Tuning a minibinder against an archaeal ferredoxin

The starting design is a 91-residue minibinder that lays its fourth and fifth helices against a ferredoxin from a Candidatus Woesearchaeota archaeon.

Target sequence: MKQYKIVFDRKACIGAYSCAAVAEDIWNFDNKENKVDIKLAGMKGDKEKQEVIIDESMLQKALDSAEVCPVQVIKIIDLETGEEVKRS

Starting design: GWEELEEVENLEELSDKGAELAAERGSPEDAEEFRRLVEEIARDFLRDPEKAFEAFRQVTRLLVRIFKNFGRYELRIMREVIRNLWRLLNQ

The predicted pose of the binder on its target:
Amino acid sequence: MKQYKIVFDRKACIGAYSCAAVAEDIWNFDNKENKVDIKLAGMKGDKEKQEVIIDESMLQKALDSAEVCPVQVIKIIDLETGEEVKRS
Amino acid sequence: GWEELEEVENLEELSDKGAELAAERGSPEDAEEFRRLVEEIARDFLRDPEKAFEAFRQVTRLLVRIFKNFGRYELRIMREVIRNLWRLLNQ
Repeated sequence: MKQYKIVFDRKACIGAYSCAAVAEDIWNFDNKENKVDIKLAGMKGDKEKQEVIIDESMLQKALDSAEVCPVQVIKIIDLETGEEVKRS
Repeated sequence: GWEELEEVENLEELSDKGAELAAERGSPEDAEEFRRLVEEIARDFLRDPEKAFEAFRQVTRLLVRIFKNFGRYELRIMREVIRNLWRLLNQ
């Protein structure tokens, strides 16, 4: 199955909640730091940067969360090509 | 249309256009809440940034409620409302 990677620059997250609101199964909101965390199994990272590998079934929600982010700190990488997934 | 939210030049314009959207997709009460939230954010931005961030989330929650379903168009509008609000406050 084709796989993708969510790359999240948590340090730059401003806590707008947009990504969690459109993809609650991917993102959890941290009230103490006013930022989100990736809550999917296999997440790697810390308070500064997080990533997780997802399959194609989660791709649409991941892309929605990346698109709605007002500061654009979420990237989706195609693991086959190594390049960021572009939406047309 | 919704493209007008991508070209706003000041907070009053953002508030007016966002409230128009909220009345159209939601209710007059939603329009009043949108205007109130923009005023609270503008008032609190410099003196209490944590309250400003909370108000940003309240704007997000309002948009989620009035849209009900999120196609690419609604995602773009949501991004642009919040992005422009952030941009205009940081001028």

Binder helix 4 runs along the target's loop from Ile14 to Tyr17, while helix 5 covers the target's Glu67, Val68 and Pro70. Every structure and outcome here is a computed prediction, unconfirmed by experiment. Each design is compared with the best so far, called the reference, and all edits are to the binder.

Q: Does p.Phe53Trp/p.Arg79Met improve predicted binding?

A: No, this design is predicted to bind worse. Trp53 keeps the target's Ile14 and reaches Gly15, but Met79 cannot make arginine's hydrogen bond to the target's Glu67 backbone. Binder Arg76 also loses its salt bridge to that glutamate. The polar losses may matter, though neither edit can be blamed alone.

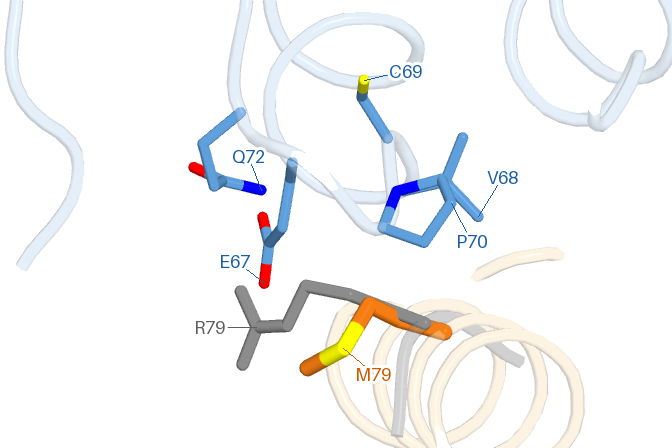
Close-up of p.Arg79Met near target Glu67 and Val68, with the old side chain gray, the new one orange and target residues blue. Here and below, any dashes link polar atoms that lie close in one sampled model; the text goes by what most predictions agree on, which may be fewer bonds.

Q: Does p.Arg57Tyr/p.Ile82Tyr enhance modelled affinity over the reference?

A: No, modelled affinity is greatly diminished. In the reference, Arg57 lies against the target's Tyr17 and Phe29 and hydrogen-bonds to its Asn34, while Ile82 meets target Pro70. The edited binder cannot be placed reliably, so crowding by the new rings is only a guess.

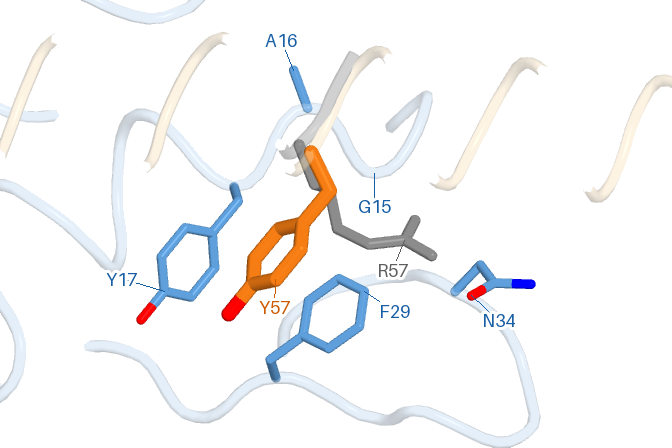
The p.Arg57Tyr edit, laid onto the earlier design's pose, near target Tyr17, Phe29 and Asn34.

Q: Is p.Leu75Glu bad news for predicted binding?

A: Yes, predicted binding suffers badly, and no dependable arrangement emerges. Leu75 sits among the target's Val22, Asp64 and Val68. Glutamate would put a negative charge beside hydrophobic valines and an acidic aspartate, which is probably costly on both counts.

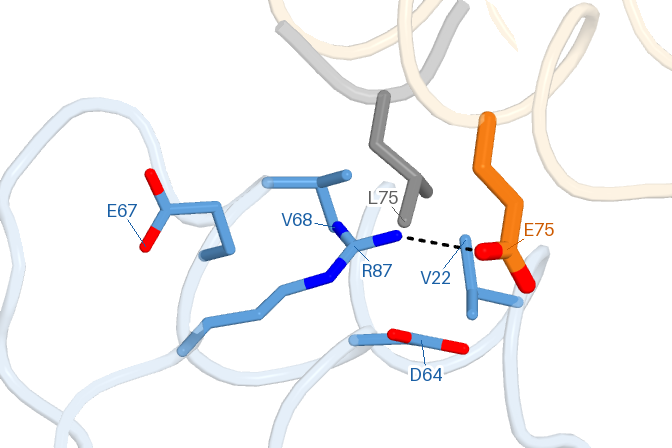
The p.Leu75Glu edit among target Val22, Asp64 and Val68.

Q: Does p.Arg61Gly/p.Arg83Tyr reduce computed binding?

A: No, computed binding holds. Gly61 gives up arginine's contact with target Tyr17, while Tyr83 rests on target Pro70 as Arg83 does. Neither arginine looks essential, unless the effects cancel. With no gain, the starting design remains the reference.

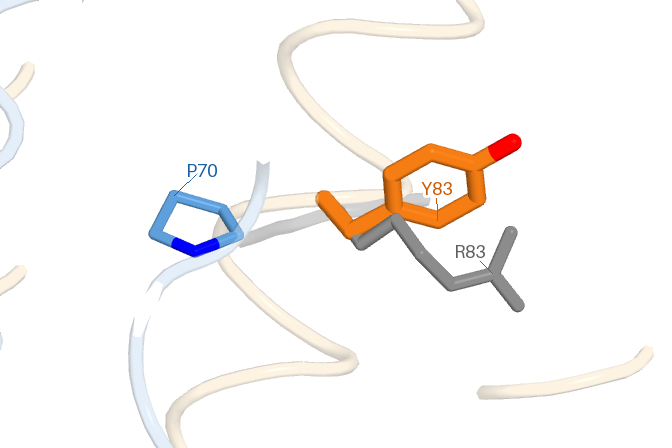
The p.Arg83Tyr edit beside target Pro70.

Q: Is p.Phe70Tyr/p.Met78Ile expected to make the binder bind better?

A: Yes, expected binding goes up. Tyr70 keeps the ring's contact with target Val22, and Ile78 stays on target Val68 while leaving Ser18. On binder helix 4, Thr60 shifts from target Tyr17 to Ser18, and Arg61 gains a hydrogen bond to that tyrosine. The helices may seat better, though the credit cannot be divided. Both edits enter the reference.

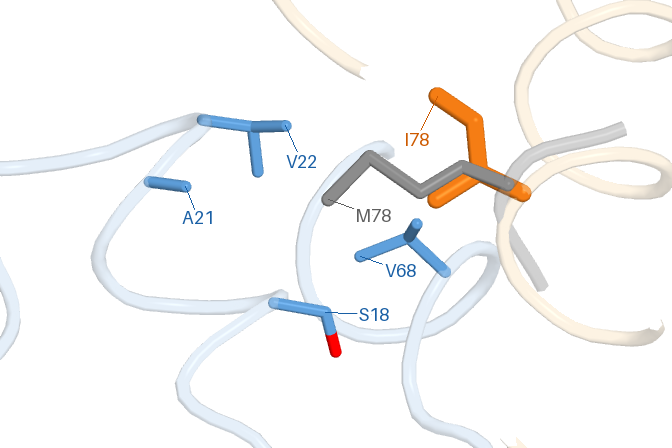
The p.Met78Ile edit near target Ser18 and Val68.

Q: Does p.Arg72Tyr/p.Leu75Ile show enhanced predicted affinity?

A: No, predicted affinity is diminished. Arg72 forms a salt bridge with target Glu67 and hydrogen bonds to the backbone of target Arg87 and Ser88, whereas Tyr72 merely leans on the glutamate. Ile75 also loses leucine's contact with target Asp64. Either loss could explain the drop.

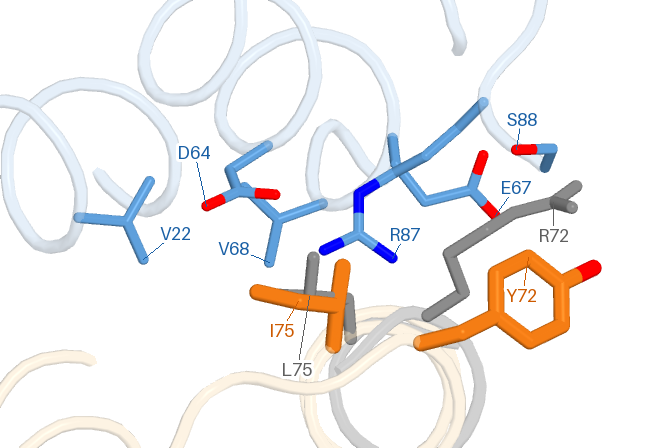
The p.Arg72Tyr/p.Leu75Ile edits near target Asp64, Glu67, Arg87 and Ser88.

Q: Does p.Arg61Lys/p.Arg79Phe spell trouble for modelled binding?

A: No, the prediction is about the same. Lys61 still touches target Tyr17, without the hydrogen bond. Phe79 gives up arginine's polar links to target Glu67 but still covers the target's Val68, Cys69 and Pro70, suggesting that surface coverage is much of this position's job. Neither edit is kept.

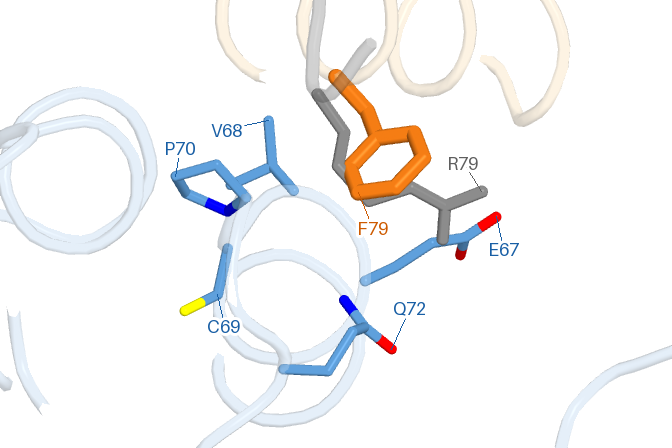
The p.Arg79Phe edit near target Glu67, Val68, Cys69 and Pro70.

Q: Does p.Ile82Leu reduce predicted binding?

A: No, it greatly increases predicted binding and joins the reference. Both side chains touch target Pro70, and the small shifts elsewhere do not explain so large a gain. Leucine branches farther from the backbone and generally suits helices better, so it may fit against the proline with less strain.

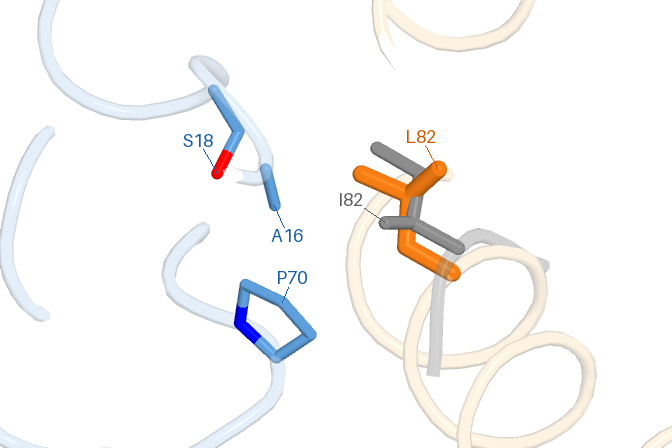
The p.Ile82Leu edit near target Ala16, Ser18 and Pro70.

Q: Does p.Val64Gln/p.Arg83Asp make computed binding better?

A: No, computed binding is far worse, with no trustworthy placement. In the reference, binder Val64 meets target Ala21 and Arg83 meets target Pro70. Glutamine may be too long and polar for the first site, or aspartate too short and acidic for the second, but their effects cannot be separated.

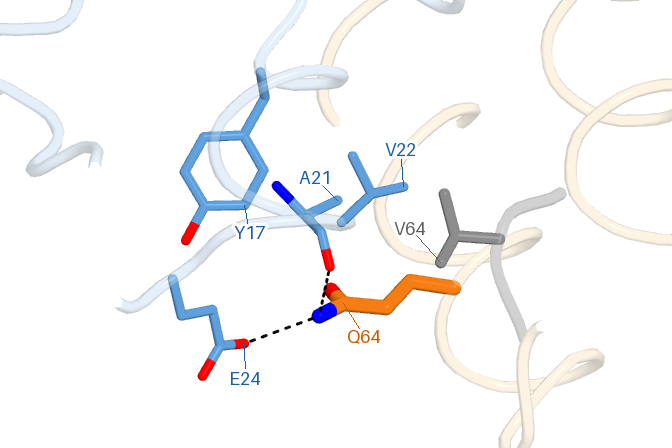
The p.Val64Gln edit near target Ala21 and Val22.

Q: Does p.Leu75Gln/p.Arg83Lys raise expected affinity above the reference?

A: No, expected affinity falls. Gln75 gains a hydrogen bond to target Asp64 and keeps target Val68, but loses touch with Glu67. Lys83 preserves the contact with target Pro70. The new bond may not repay burying a polar group in leucine's place, although lysine could contribute to the decline.

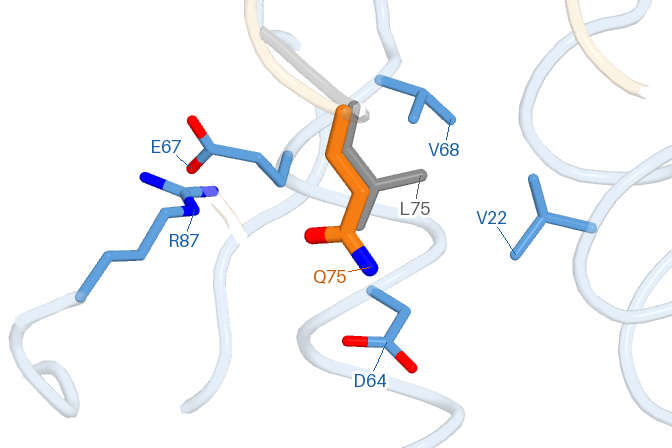
The p.Leu75Gln edit near target Asp64, Glu67 and Val68.

Q: Is p.Pro28Gly/p.Thr60Ser bad news for modelled binding?

A: No, good news: modelled binding rises. Ser60 keeps threonine's hydrogen bond to the target's Ala16 backbone and its contact with Ser18, but no longer touches Tyr17. Binder position 28, in helix 3, makes no lasting target contact either way. Dropping threonine's methyl may ease the fit, or glycine may act through the fold. Both edits are carried forward.

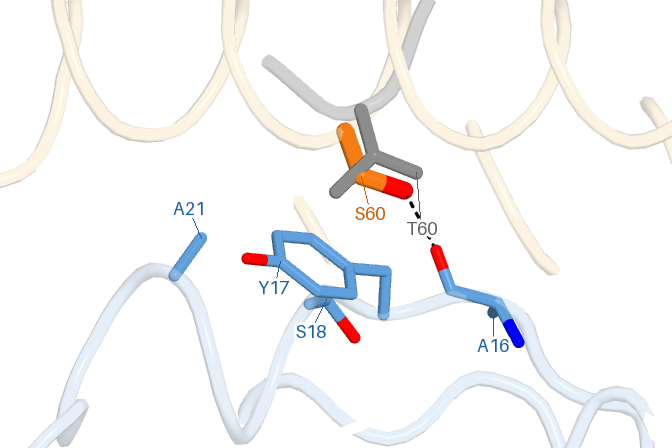
The p.Thr60Ser edit near target Ala16, Tyr17 and Ser18.

Q: Does p.Phe53Met weaken predicted binding?

A: No, it strengthens predicted binding and is kept. Phe53 only grazes target Ile14, and Met53 brushes both Ile14 and Gly15. The clearer change is at binder Arg57, whose hydrogen bond moves from target Asn34 to the Gly15 backbone as it settles against Gly15 and Ala16. Flexible methionine may give it room to reach this loop.

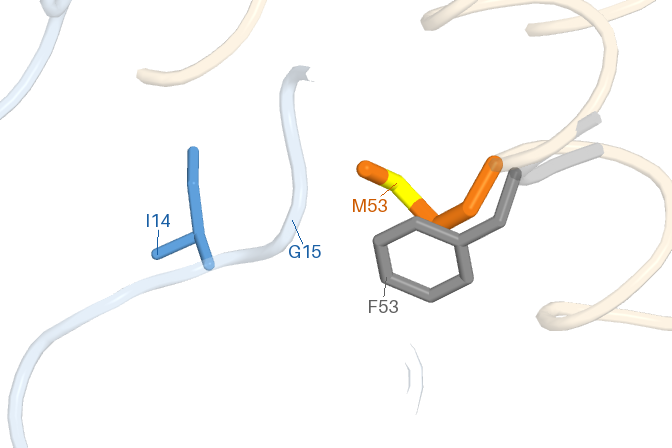
The p.Phe53Met edit beside target Ile14 and Gly15.

Q: Is p.Arg57Ile predicted to make the binder bind better?

A: No, it is predicted to bind worse. Ile57 retains the target's Tyr17 and Phe29 but loses Gly15 and Ala16, including the backbone hydrogen bond. Hydrophobic contact with the rings apparently does only part of arginine's work.

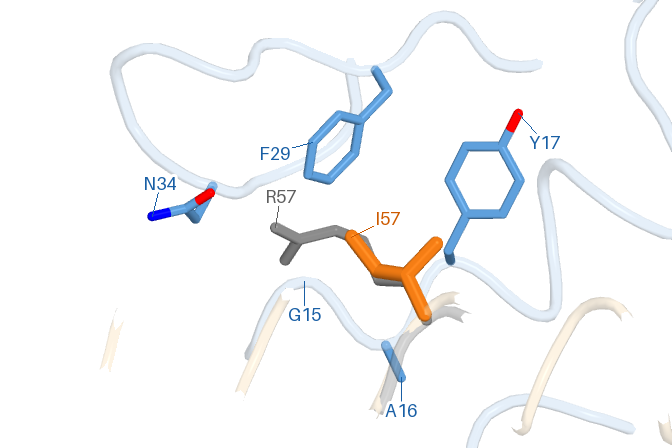
The p.Arg57Ile edit near target Gly15, Tyr17 and Phe29.

Q: Does p.Met53Val enhance computed affinity over the reference?

A: No, computed affinity drops sharply. Val53 touches target Asn34 instead of Ile14 and Gly15, and binder Arg57 loses its hold on target Gly15 and Ala16. That may be only part of the cause, since replacing Arg57 with isoleucine costs less. Short, branched valine may also sit poorly in this helix.

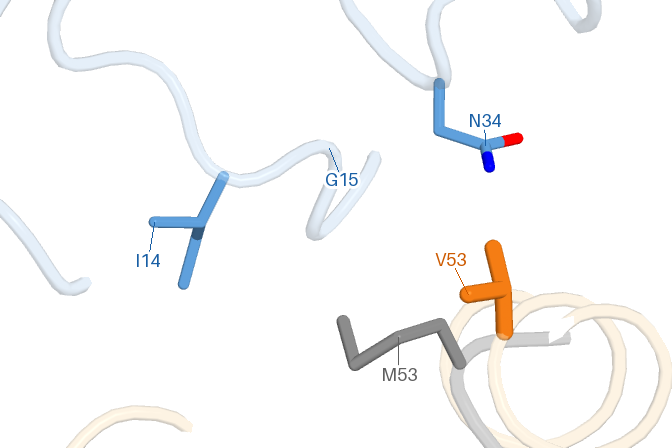
The p.Met53Val edit near target Ile14, Gly15 and Asn34.

Q: Is p.Arg57Met bad news for expected binding?

A: Yes, expected binding suffers. Like isoleucine, Met57 keeps the target's Tyr17 and Phe29 but loses Gly15 and Ala16. Because a flexible, unbranched chain also falls short, arginine's long reach and hydrogen-bonding tip seem to be what counts.

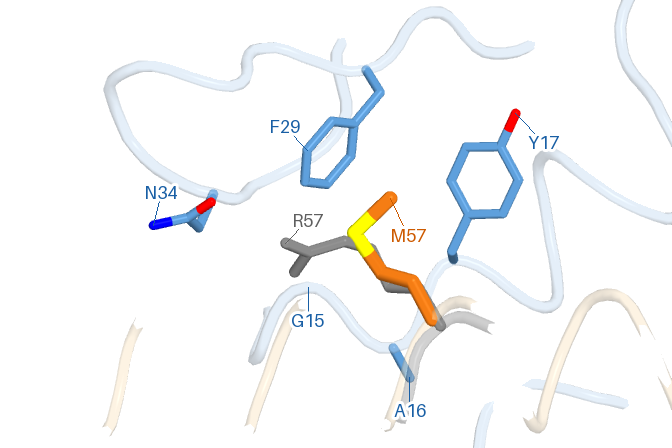
The p.Arg57Met edit near target Gly15, Ala16, Tyr17 and Phe29.

Q: Does p.Glu50Asp reduce modelled binding?

A: No, modelled binding holds. Both acids only skim target Asn34, so shortening the side chain while keeping its charge probably changes little. The edit is not kept.

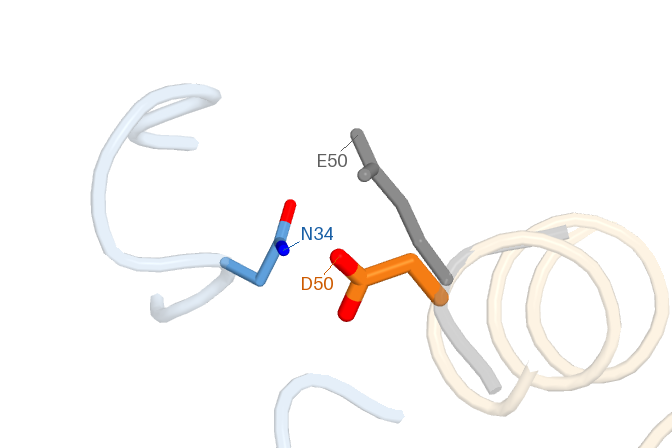
The p.Glu50Asp edit beside target Asn34.

The best design overall carries p.Pro28Gly/p.Phe53Met/p.Thr60Ser/p.Phe70Tyr/p.Met78Ile/p.Ile82Leu. It is predicted to bind far better than the start, with a confidently modelled interface.

Final design: GWEELEEVENLEELSDKGAELAAERGSGEDAEEFRRLVEEIARDFLRDPEKAMEAFRQVSRLLVRIFKNYGRYELRIIREVLRNLWRLLNQ

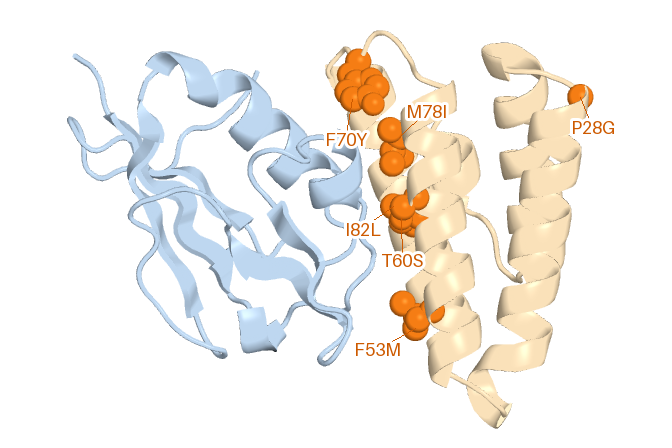
The whole final complex, with the target pale blue, the binder pale orange and side chains that differ from the start as orange spheres.

On binder helix 4, the predictions favor hydrogen bonds to the target's loop backbone: Arg57 to target Gly15, and small Ser60 to target Ala16. Flexible Met53 is preferred to phenylalanine and especially to valine. Binder Val64 and the loop residue Tyr70 cover the hydrophobic patch at target Ala21 and Val22.

On helix 5, they favor leucine at 82 against target Pro70, the clearest gain from a single edit, with Leu75 and Ile78 against target Val68. Around these, binder Arg72 holds the backbone of target Arg87 and Ser88, while Arg76 and Arg79 pair with target Glu67. The support for binder Gly28, Ser60, Tyr70 and Ile78 comes only from paired edits, and positions 50, 61, 79 and 83 tolerate some substitutions.

The predictions argue against an acid at binder position 75 and a purely hydrophobic side chain at 57. Less certainly, because the edits come in pairs, they also disfavor tyrosine at 57, 72 or 82, glutamine at 64 or 75, and aspartate at 83.